User: The target is a bacterial Roadblock/LAMTOR2 domain-containing protein: MDFRGILLEMIHNVEGSIASSFCGIDGIGVETVVLDKDIDANEAEVEISTMLKVIGEIANNLQAGNIRSFIFEAEKFNGLLEKCGNDYFICILLKPESNIGKARYVLRKYAKMIEKEI

The starting binder is this nanobody: QVQLQESGGGLVQAGDSLRLSCAASGRTENIPGMGWFRQAPGKEREFVAASFSHGFYADSVKGRFTISRNNAKNTVYLQMNSLKPEDTAVYYCVAVQLEKGTNTTVYIVERYWGQGTQVTVSS

Predicted starting complex, target first:
Amino acid sequence: MDFRGILLEMIHNVEGSIASSFCGIDGIGVETVVLDKDIDANEAEVEISTMLKVIGEIANNLQAGNIRSFIFEAEKFNGLLEKCGNDYFICILLKPESNIGKARYVLRKYAKMIEKEI
Amino acid sequence: QVQLQESGGGLVQAGDSLRLSCAASGRTENIPGMGWFRQAPGKEREFVAASFSHGFYADSVKGRFTISRNNAKNTVYLQMNSLKPEDTAVYYCVAVQLEKGTNTTVYIVERYWGQGTQVTVSS
């Protein structure tokens, strides 16, 4: 599986992409591509994986089942995450004015593609 | 550091075909993908097609446009068939170049753009 190629296709398809990563749920990046050099990709991966863990615990406490994805929107950038099976996720950071709906569609498409291979 | 030269634009009738090409020169190592965006008058630049390990397309051009690439020449081609007036735009070539980041799993992406070539499709 060419994870770098998949990430490059994703960021090329979604206007306003800052960075994208295929990552273990432990926060260890498998492959990462960065368009905005000001982003500390490894730090972002750790923080996003922590978010996933906390949100997953909250979902479990609410009896909502397994968390699949989340979106945060902030002043400087937005972030989207989609799980790939139980042990991995893909994520993308976007400029705040970016089309989040398209980004979510694209992220889900590639997450399912990756799931078939792992 | 990468220069892009587009060619093949022009004025055609609806239903006609055109083939665009774009050659990359300069420091051309590590270019995993090249592609095309377009910008119609009064509209934002939009994605058309790109070639990485395989080709992918905007929905508006699927089945009509075909992207291909000669990696040895760092050249990308866009075969545009069944052209419609709504395809009228300036078409920009883009090349994606990678640099290694601070560790072995991080890559810095640089995008390079051509000057554009006009495609005009009359009814």
């Amino acid at each position: 599986m060419d994870f770098r190629g998949i990430l490059l296709e994703m960021i090329h398809n979604v206007e306003g992409s800052i960075a994208s990563s295929f990552c273990g749920i432990d926060g260890i990046g498998v492959e990462t591509v960065v368009l905005d050099k000001d982003i500390d990709a490894n730090e972002a991966e750790v923080e996003i994986s922590t978010m996933l863990k906390v949100i997953g615990e909250i979902a479990n406490n609410l009896q909502a089942g397994n968390i699949r994805s989340f979106i945060f929107e902030a002043e400087k950038f937005n972030g989207l995450l989609e799980k790939c099976g139980n042990d991995y996720f893909i994520c993308i950071l976007l400029k705040p004015e970016s089309n989040i709906g398209k980004a979510r569609y694209v992220l889900r498409k590639y997450a399912k593609m990756i799931e078939k291979e792992i | 550091q990468v220069q892009l030269q587009e060619s093949g634009g022009g004025l055609v009738q609806a239903g006609d075909s055109l083939r665009l090409s774009c050659a990359a020169s300069g420091r051309t190592e590590n270019i995993p993908g090249m592609g095309w965006f377009r910008q119609a008058p009064g509209k934002e630049r939009e994605f058309v097609a790109a070639s990485f390990s395989h080709g992918f397309y905007a929905d508006s051009v699927k089945g009509r446009f075909t992207i291909s690439r000669n990696n040895a020449k760092n050249t990308v081609y866009l075969q545009m068939n069944s052209l419609k007036p709504e395809d009228t735009a300036v078409y920009y070539c883009v090349a994606v170049q990678l640099e290694k980041g601070t560790n072995t799993t991080v890559y810095i992406v640089e995008r390079y753009w051509g000057q554009g070539t006009q495609v005009t499709v009359s009814s």

Where do they meet?

Model: The binder's CDR3 pairs backbone to backbone with a target strand at T32 and V34, while CDR2 and framework aromatics cover a target helix bearing L8, E9 and H12. Numbering runs sequentially along each chain, without an antibody scheme. All structures and changes in binding here are computed, and none is confirmed by measurement.

User: What do the binder substitutions T105F and V109W do?

Model: They are predicted to destabilize the complex severely. Binder T105 rests on target V30, and binder V109 nestles among target I11, V33, V34 and L35. The variant cannot be placed reliably; the bulky rings may crowd the paired strands.

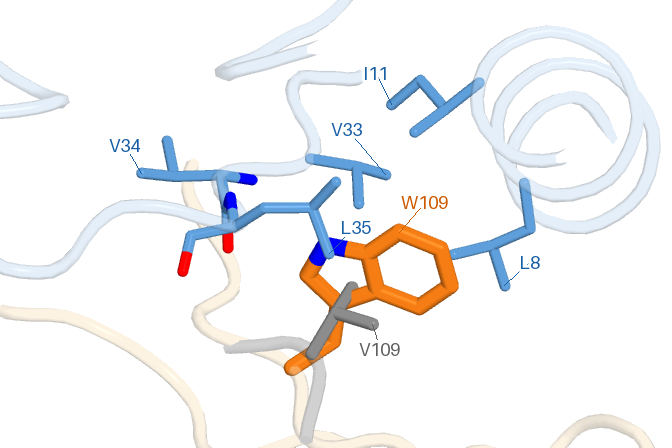
V109W is shown by target L8, I11, V33, V34 and L35, with the old side chain gray, the new one orange and target residues blue. Dashes in these pictures mark polar contacts in a single prediction; a bond that most other predictions lack is treated as absent in the text.

User: And V109Y with S53T?

Model: This variant ranks lower, and its placement is also uncertain. Binder S53 only grazes target D2 and E9, so the likelier cause is tyrosine fitting poorly into valine's hydrophobic niche.

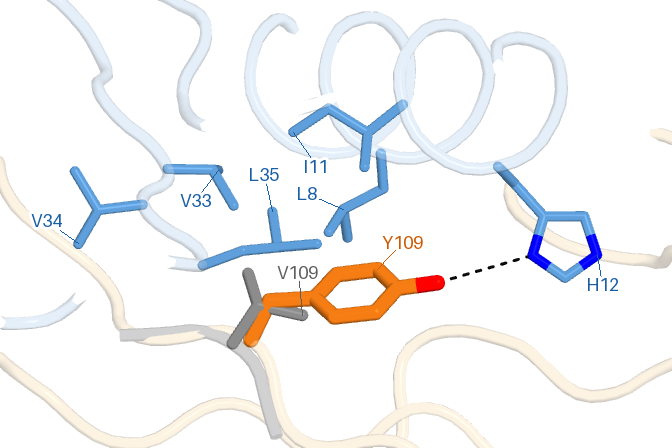
V109Y is shown among target I11, H12, V33, V34 and L35.

User: What about L98D, V106A and Y107H?

Model: The modelled interface deteriorates sharply. Originally, binder L98 lies against target R4 and L8, binder V106 meets target A41, and binder Y107 hydrogen-bonds to target R4. No dependable structure emerges, but the substitutions plausibly strip away useful packing.

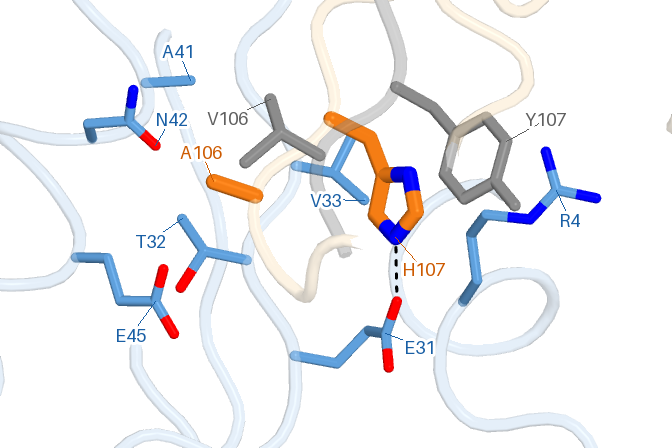
Y107H and V106A appear near target R4, E31 and A41.

User: How do T105G and E110D fare?

Model: They are predicted to boost binding, and this becomes the working design. Binder G105 gives up packing against target V30 but keeps the backbone bond to T32, and binder D110 retains the salt bridge to target K37. Binder S53 gains a hydrogen bond to target D2, and binder T102 and N103 gain backbone bonds to target N42. Glycine may let the loop resettle.

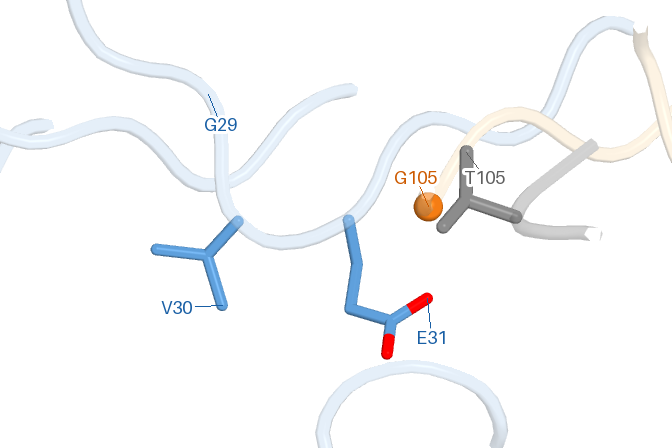
T105G is shown beside target G29, V30 and E31.

User: What happens with F52Y and I108Y?

Model: The pair ranks lower than the working design. Binder residue 52 trades packing against target E9 for a hydrogen bond to H12. Binder Y108 adds contact with target V34, while binder R111 leaves target L35. These mixed changes give no clear cause.

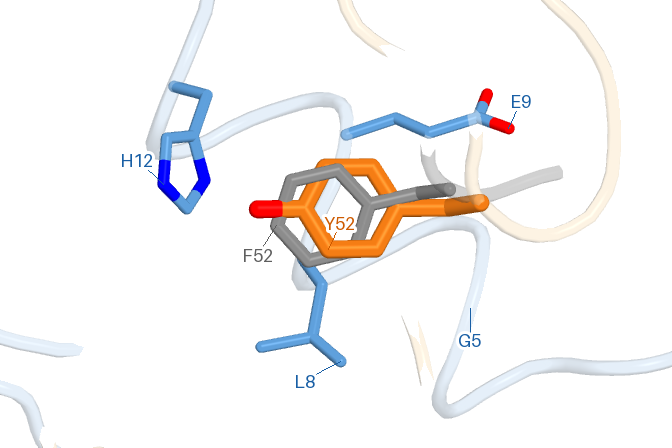
F52Y is shown with target G5, L8, E9 and H12.

User: And F52Y with E29S and K100P?

Model: This is predicted to diminish binding. Binder Y52 touches the same residues as the phenylalanine, and positions 29 and 100 make no lasting contact before or after. Despite new framework contacts, the recently gained hydrogen bonds to target D2 and N42 disappear, which may account for the decline.

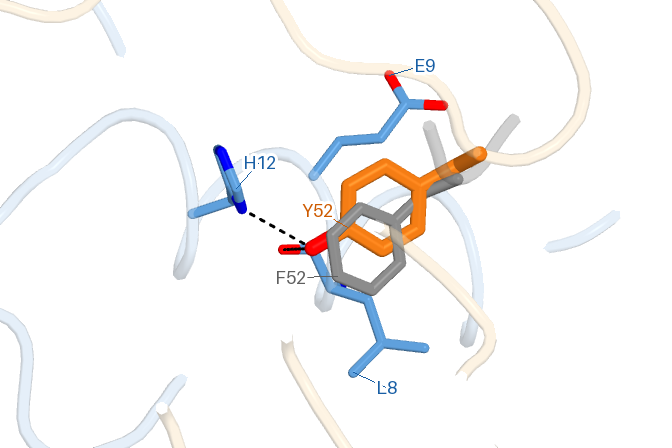
F52Y appears beside target L8, E9 and H12.

User: What do P32M, V106Q and Y107R do?

Model: They rank far lower, with no trustworthy placement. In the working design, binder P32 touches target L8, binder V106 meets target A41, N42 and E45, and binder Y107 leans on target R4. An arginine facing that arginine could be repelled, though no substitution is isolated.

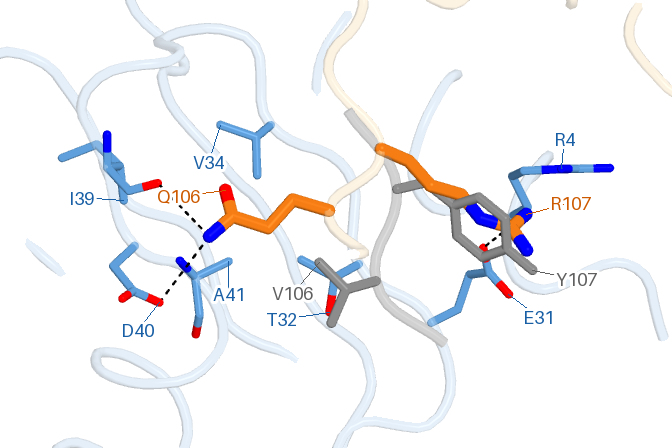
Y107R and V106Q are shown near target R4, E31, T32 and A41.

User: How about H54M, N103D and G105S?

Model: Predicted binding falls steeply, and the new contacts are uncertain. Binder H54 had hydrogen-bonded to target E9, and binder N103 to target N42. Methionine lacks histidine's polar ring, aspartate may be repelled by target E45, and serine may restrict the glycine's backbone.

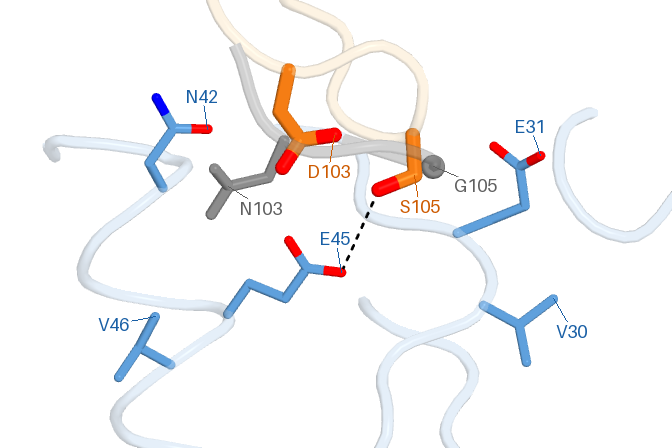
G105S and N103D appear with target V30, E31, N42 and E45.

User: What of F52Y, H54S and T102G?

Model: The modelled interface deteriorates. Binder Y52 loses contact with target H12, and binder S54 lacks histidine's hydrogen bonds to target E9. The backbone bond to target N42 merely shifts from binder residue 102 to G101, so a looser hold on the helix seems the likelier cause.

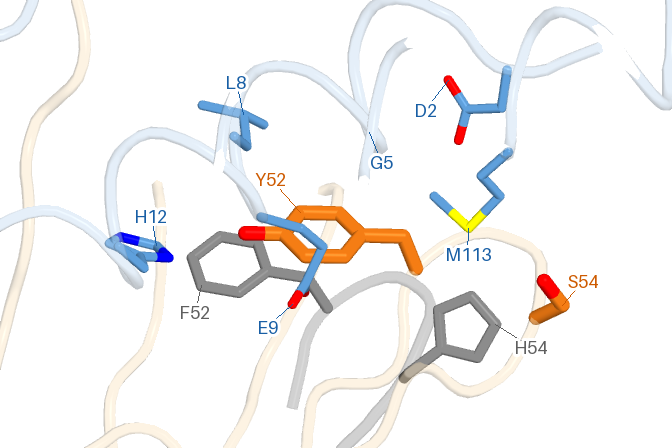
F52Y and H54S are shown by target L8, E9 and H12.

User: And G33E, F52Y and T104P?

Model: These are predicted to stabilize the complex, and all enter the working design. Where glycine made no lasting contact, binder E33 reaches target L8 and hydrogen-bonds to H12. Binder Y52 shifts toward target D2 and G5, and binder F37 and F47 close on target H12. Position 104 stays out of contact. Glutamate may complement the tyrosine by taking over the histidine, but the credit is shared.

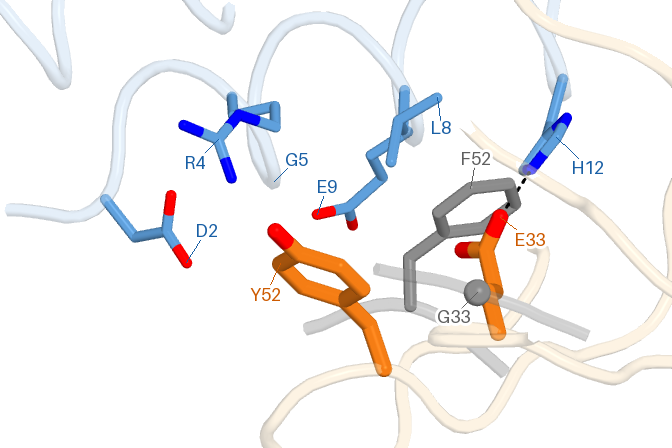
F52Y and G33E appear with target D2, G5, L8 and H12.

User: What do V106T and R111M do?

Model: The ranking is essentially unchanged, so neither is kept. Binder T106 exchanges target A41 for T32 and a hydrogen bond to N42, while binder M111 loses arginine's contact with target L35. Binder L98 and V109 also shed some packing, so gains and losses may cancel.

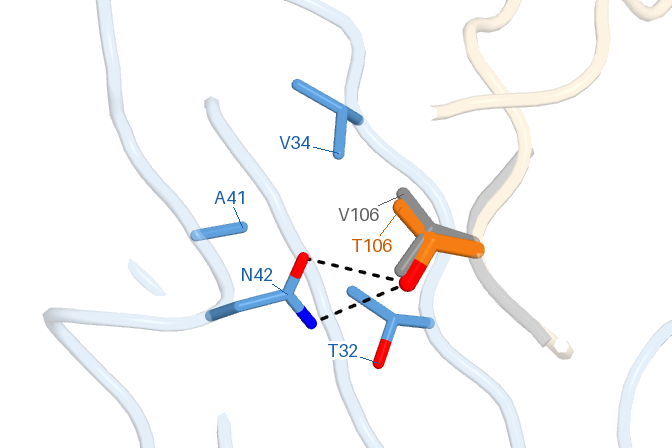
V106T is shown among target T32, V34, A41 and N42.

User: How do H54T, N103R and I108Y fare?

Model: Predicted binding stays about level, and the working design stands. Binder R103 adds a salt bridge to target E45 and a hydrogen bond to the G29 backbone, and binder Y108 adds target V34. Binder position 54 is now out of contact with either side chain. Binder L98 leaves target R4 and L8, perhaps offsetting the gains.

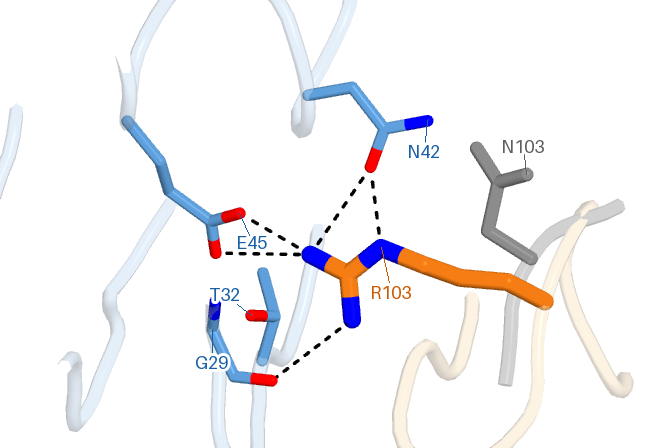
N103R is shown with target G29, T32, N42 and E45.

User: What about Y52W, F56W and V106A?

Model: They are predicted to destabilize the complex greatly, leaving no reliable arrangement. Binder Y52 and F56 had covered target G5, L8, E9 and H12, and binder V106 had touched target A41. Two tryptophans may be too bulky against the helix.

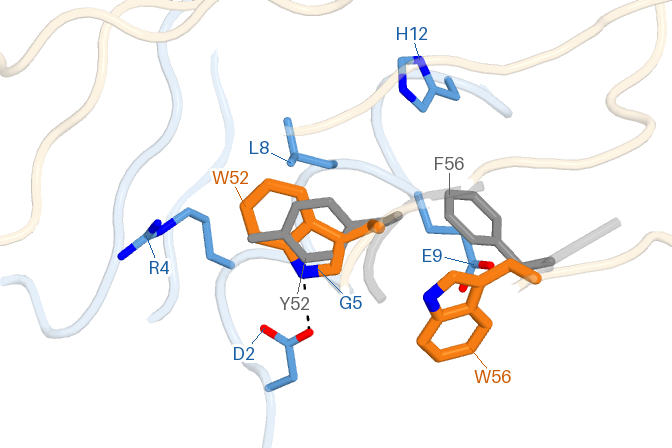
Y52W and F56W appear by target G5, L8, E9 and H12.

User: And F56I, G105Y and D110S?

Model: This variant ranks much lower and cannot be placed with confidence. Binder D110 only brushes target K37 by now. Suspicion therefore falls on removing the binder F56 ring from target E9 and H12, or on enlarging binder G105 where it pairs with target T32.

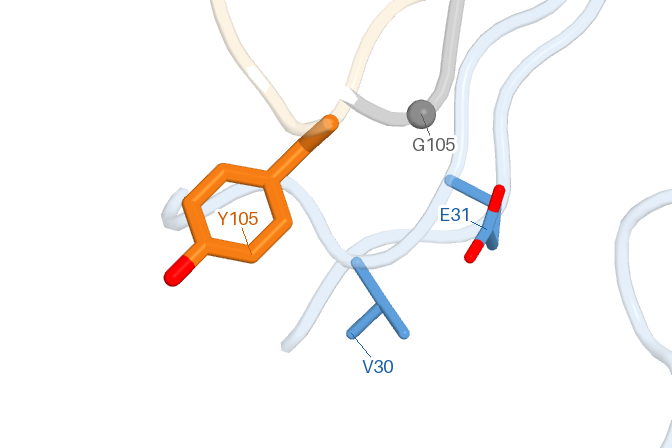
G105Y is shown beside target V30 and E31.

User: What happens with D59M, V96N and L98I?

Model: The modelled interface deteriorates markedly. Neutral methionine removes the salt bridge from binder D59 to target K109. Binder I98, branched differently from leucine, only skims target R4 and L8, while binder position 96 remains marginal. Binder Y107 also loses its hydrogen bond to target R4. Any of these losses could contribute.

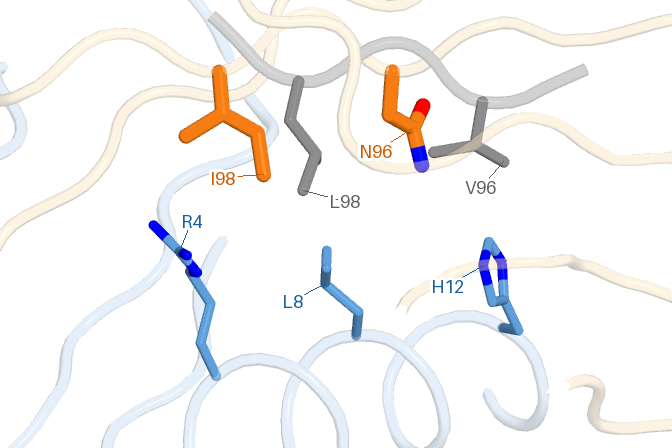
L98I and V96N appear near target R4, L8 and H12.

User: What do G55N, N103R and I108Y do?

Model: They are predicted to boost binding and join the working design. Binder R103 still hydrogen-bonds to target N42, and its long, positive side chain adds E45 and the G29 backbone. Binder Y108 spans target V34 as well as K37. Yet both substitutions made no net difference alongside H54T, and binder position 55 makes no lasting contact as glycine or asparagine, so the contacts do not clearly explain the difference.

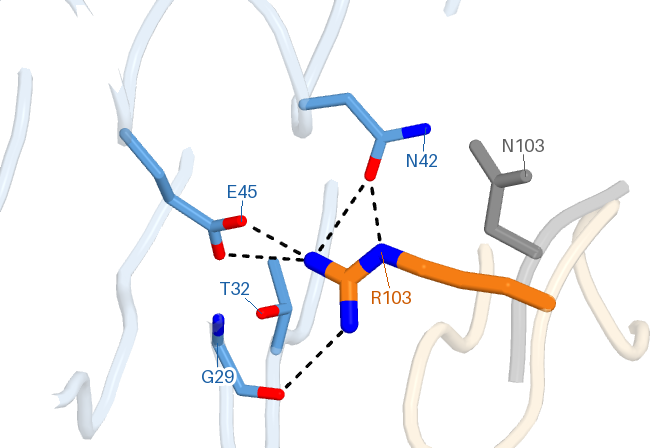
N103R appears beside target G29, T32, N42 and E45.

User: Which design is best overall?

Model: The one carrying G33E, F52Y, G55N, N103R, T104P, T105G, I108Y and E110D ranks far higher than the start and has a confidently predicted interface.

Its sequence is: QVQLQESGGGLVQAGDSLRLSCAASGRTENIPEMGWFRQAPGKEREFVAASYSHNFYADSVKGRFTISRNNAKNTVYLQMNSLKPEDTAVYYCVAVQLEKGTRPGVYYVDRYWGQGTQVTVSS

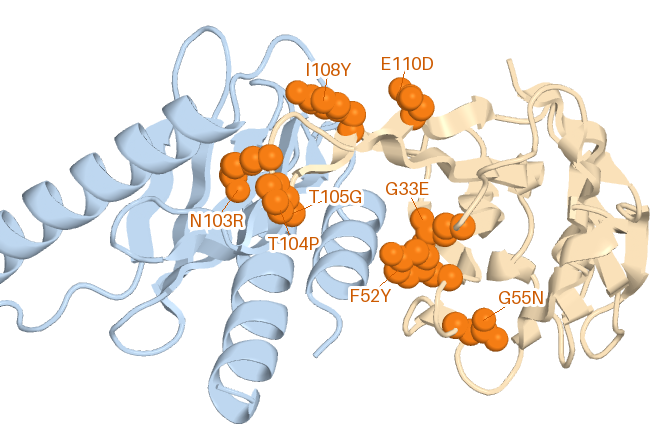
The final complex shows the target in pale blue and the binder in pale orange, with side chains changed from the start as orange spheres.

User: What does this target want from a binder?

Model: The predictions favor a CDR3 that pairs with target T32 and V34 through binder positions 105, 107 and 109. That means glycine at 105, though threonine also pairs, tyrosine at 107 against target R4, and compact valine at 109 in the hydrophobic niche.

Along the helix, they favor binder E33, F37 and F47 around target H12, single aromatic rings at binder 52 and 56, and binder L98 against target L8. Tyrosine at 52 comes out ahead only alongside G33E and T104P. Around the edges, binder R45, D59, E99 and R103 complement the charges of target E15, K109, K37 and E45, respectively.

They disfavor aromatics at binder 105 or 109, paired tryptophans at 52 and 56, and replacing binder D59, L98 or Y107. Because every variant combines substitutions, these preferences for individual positions remain inferences.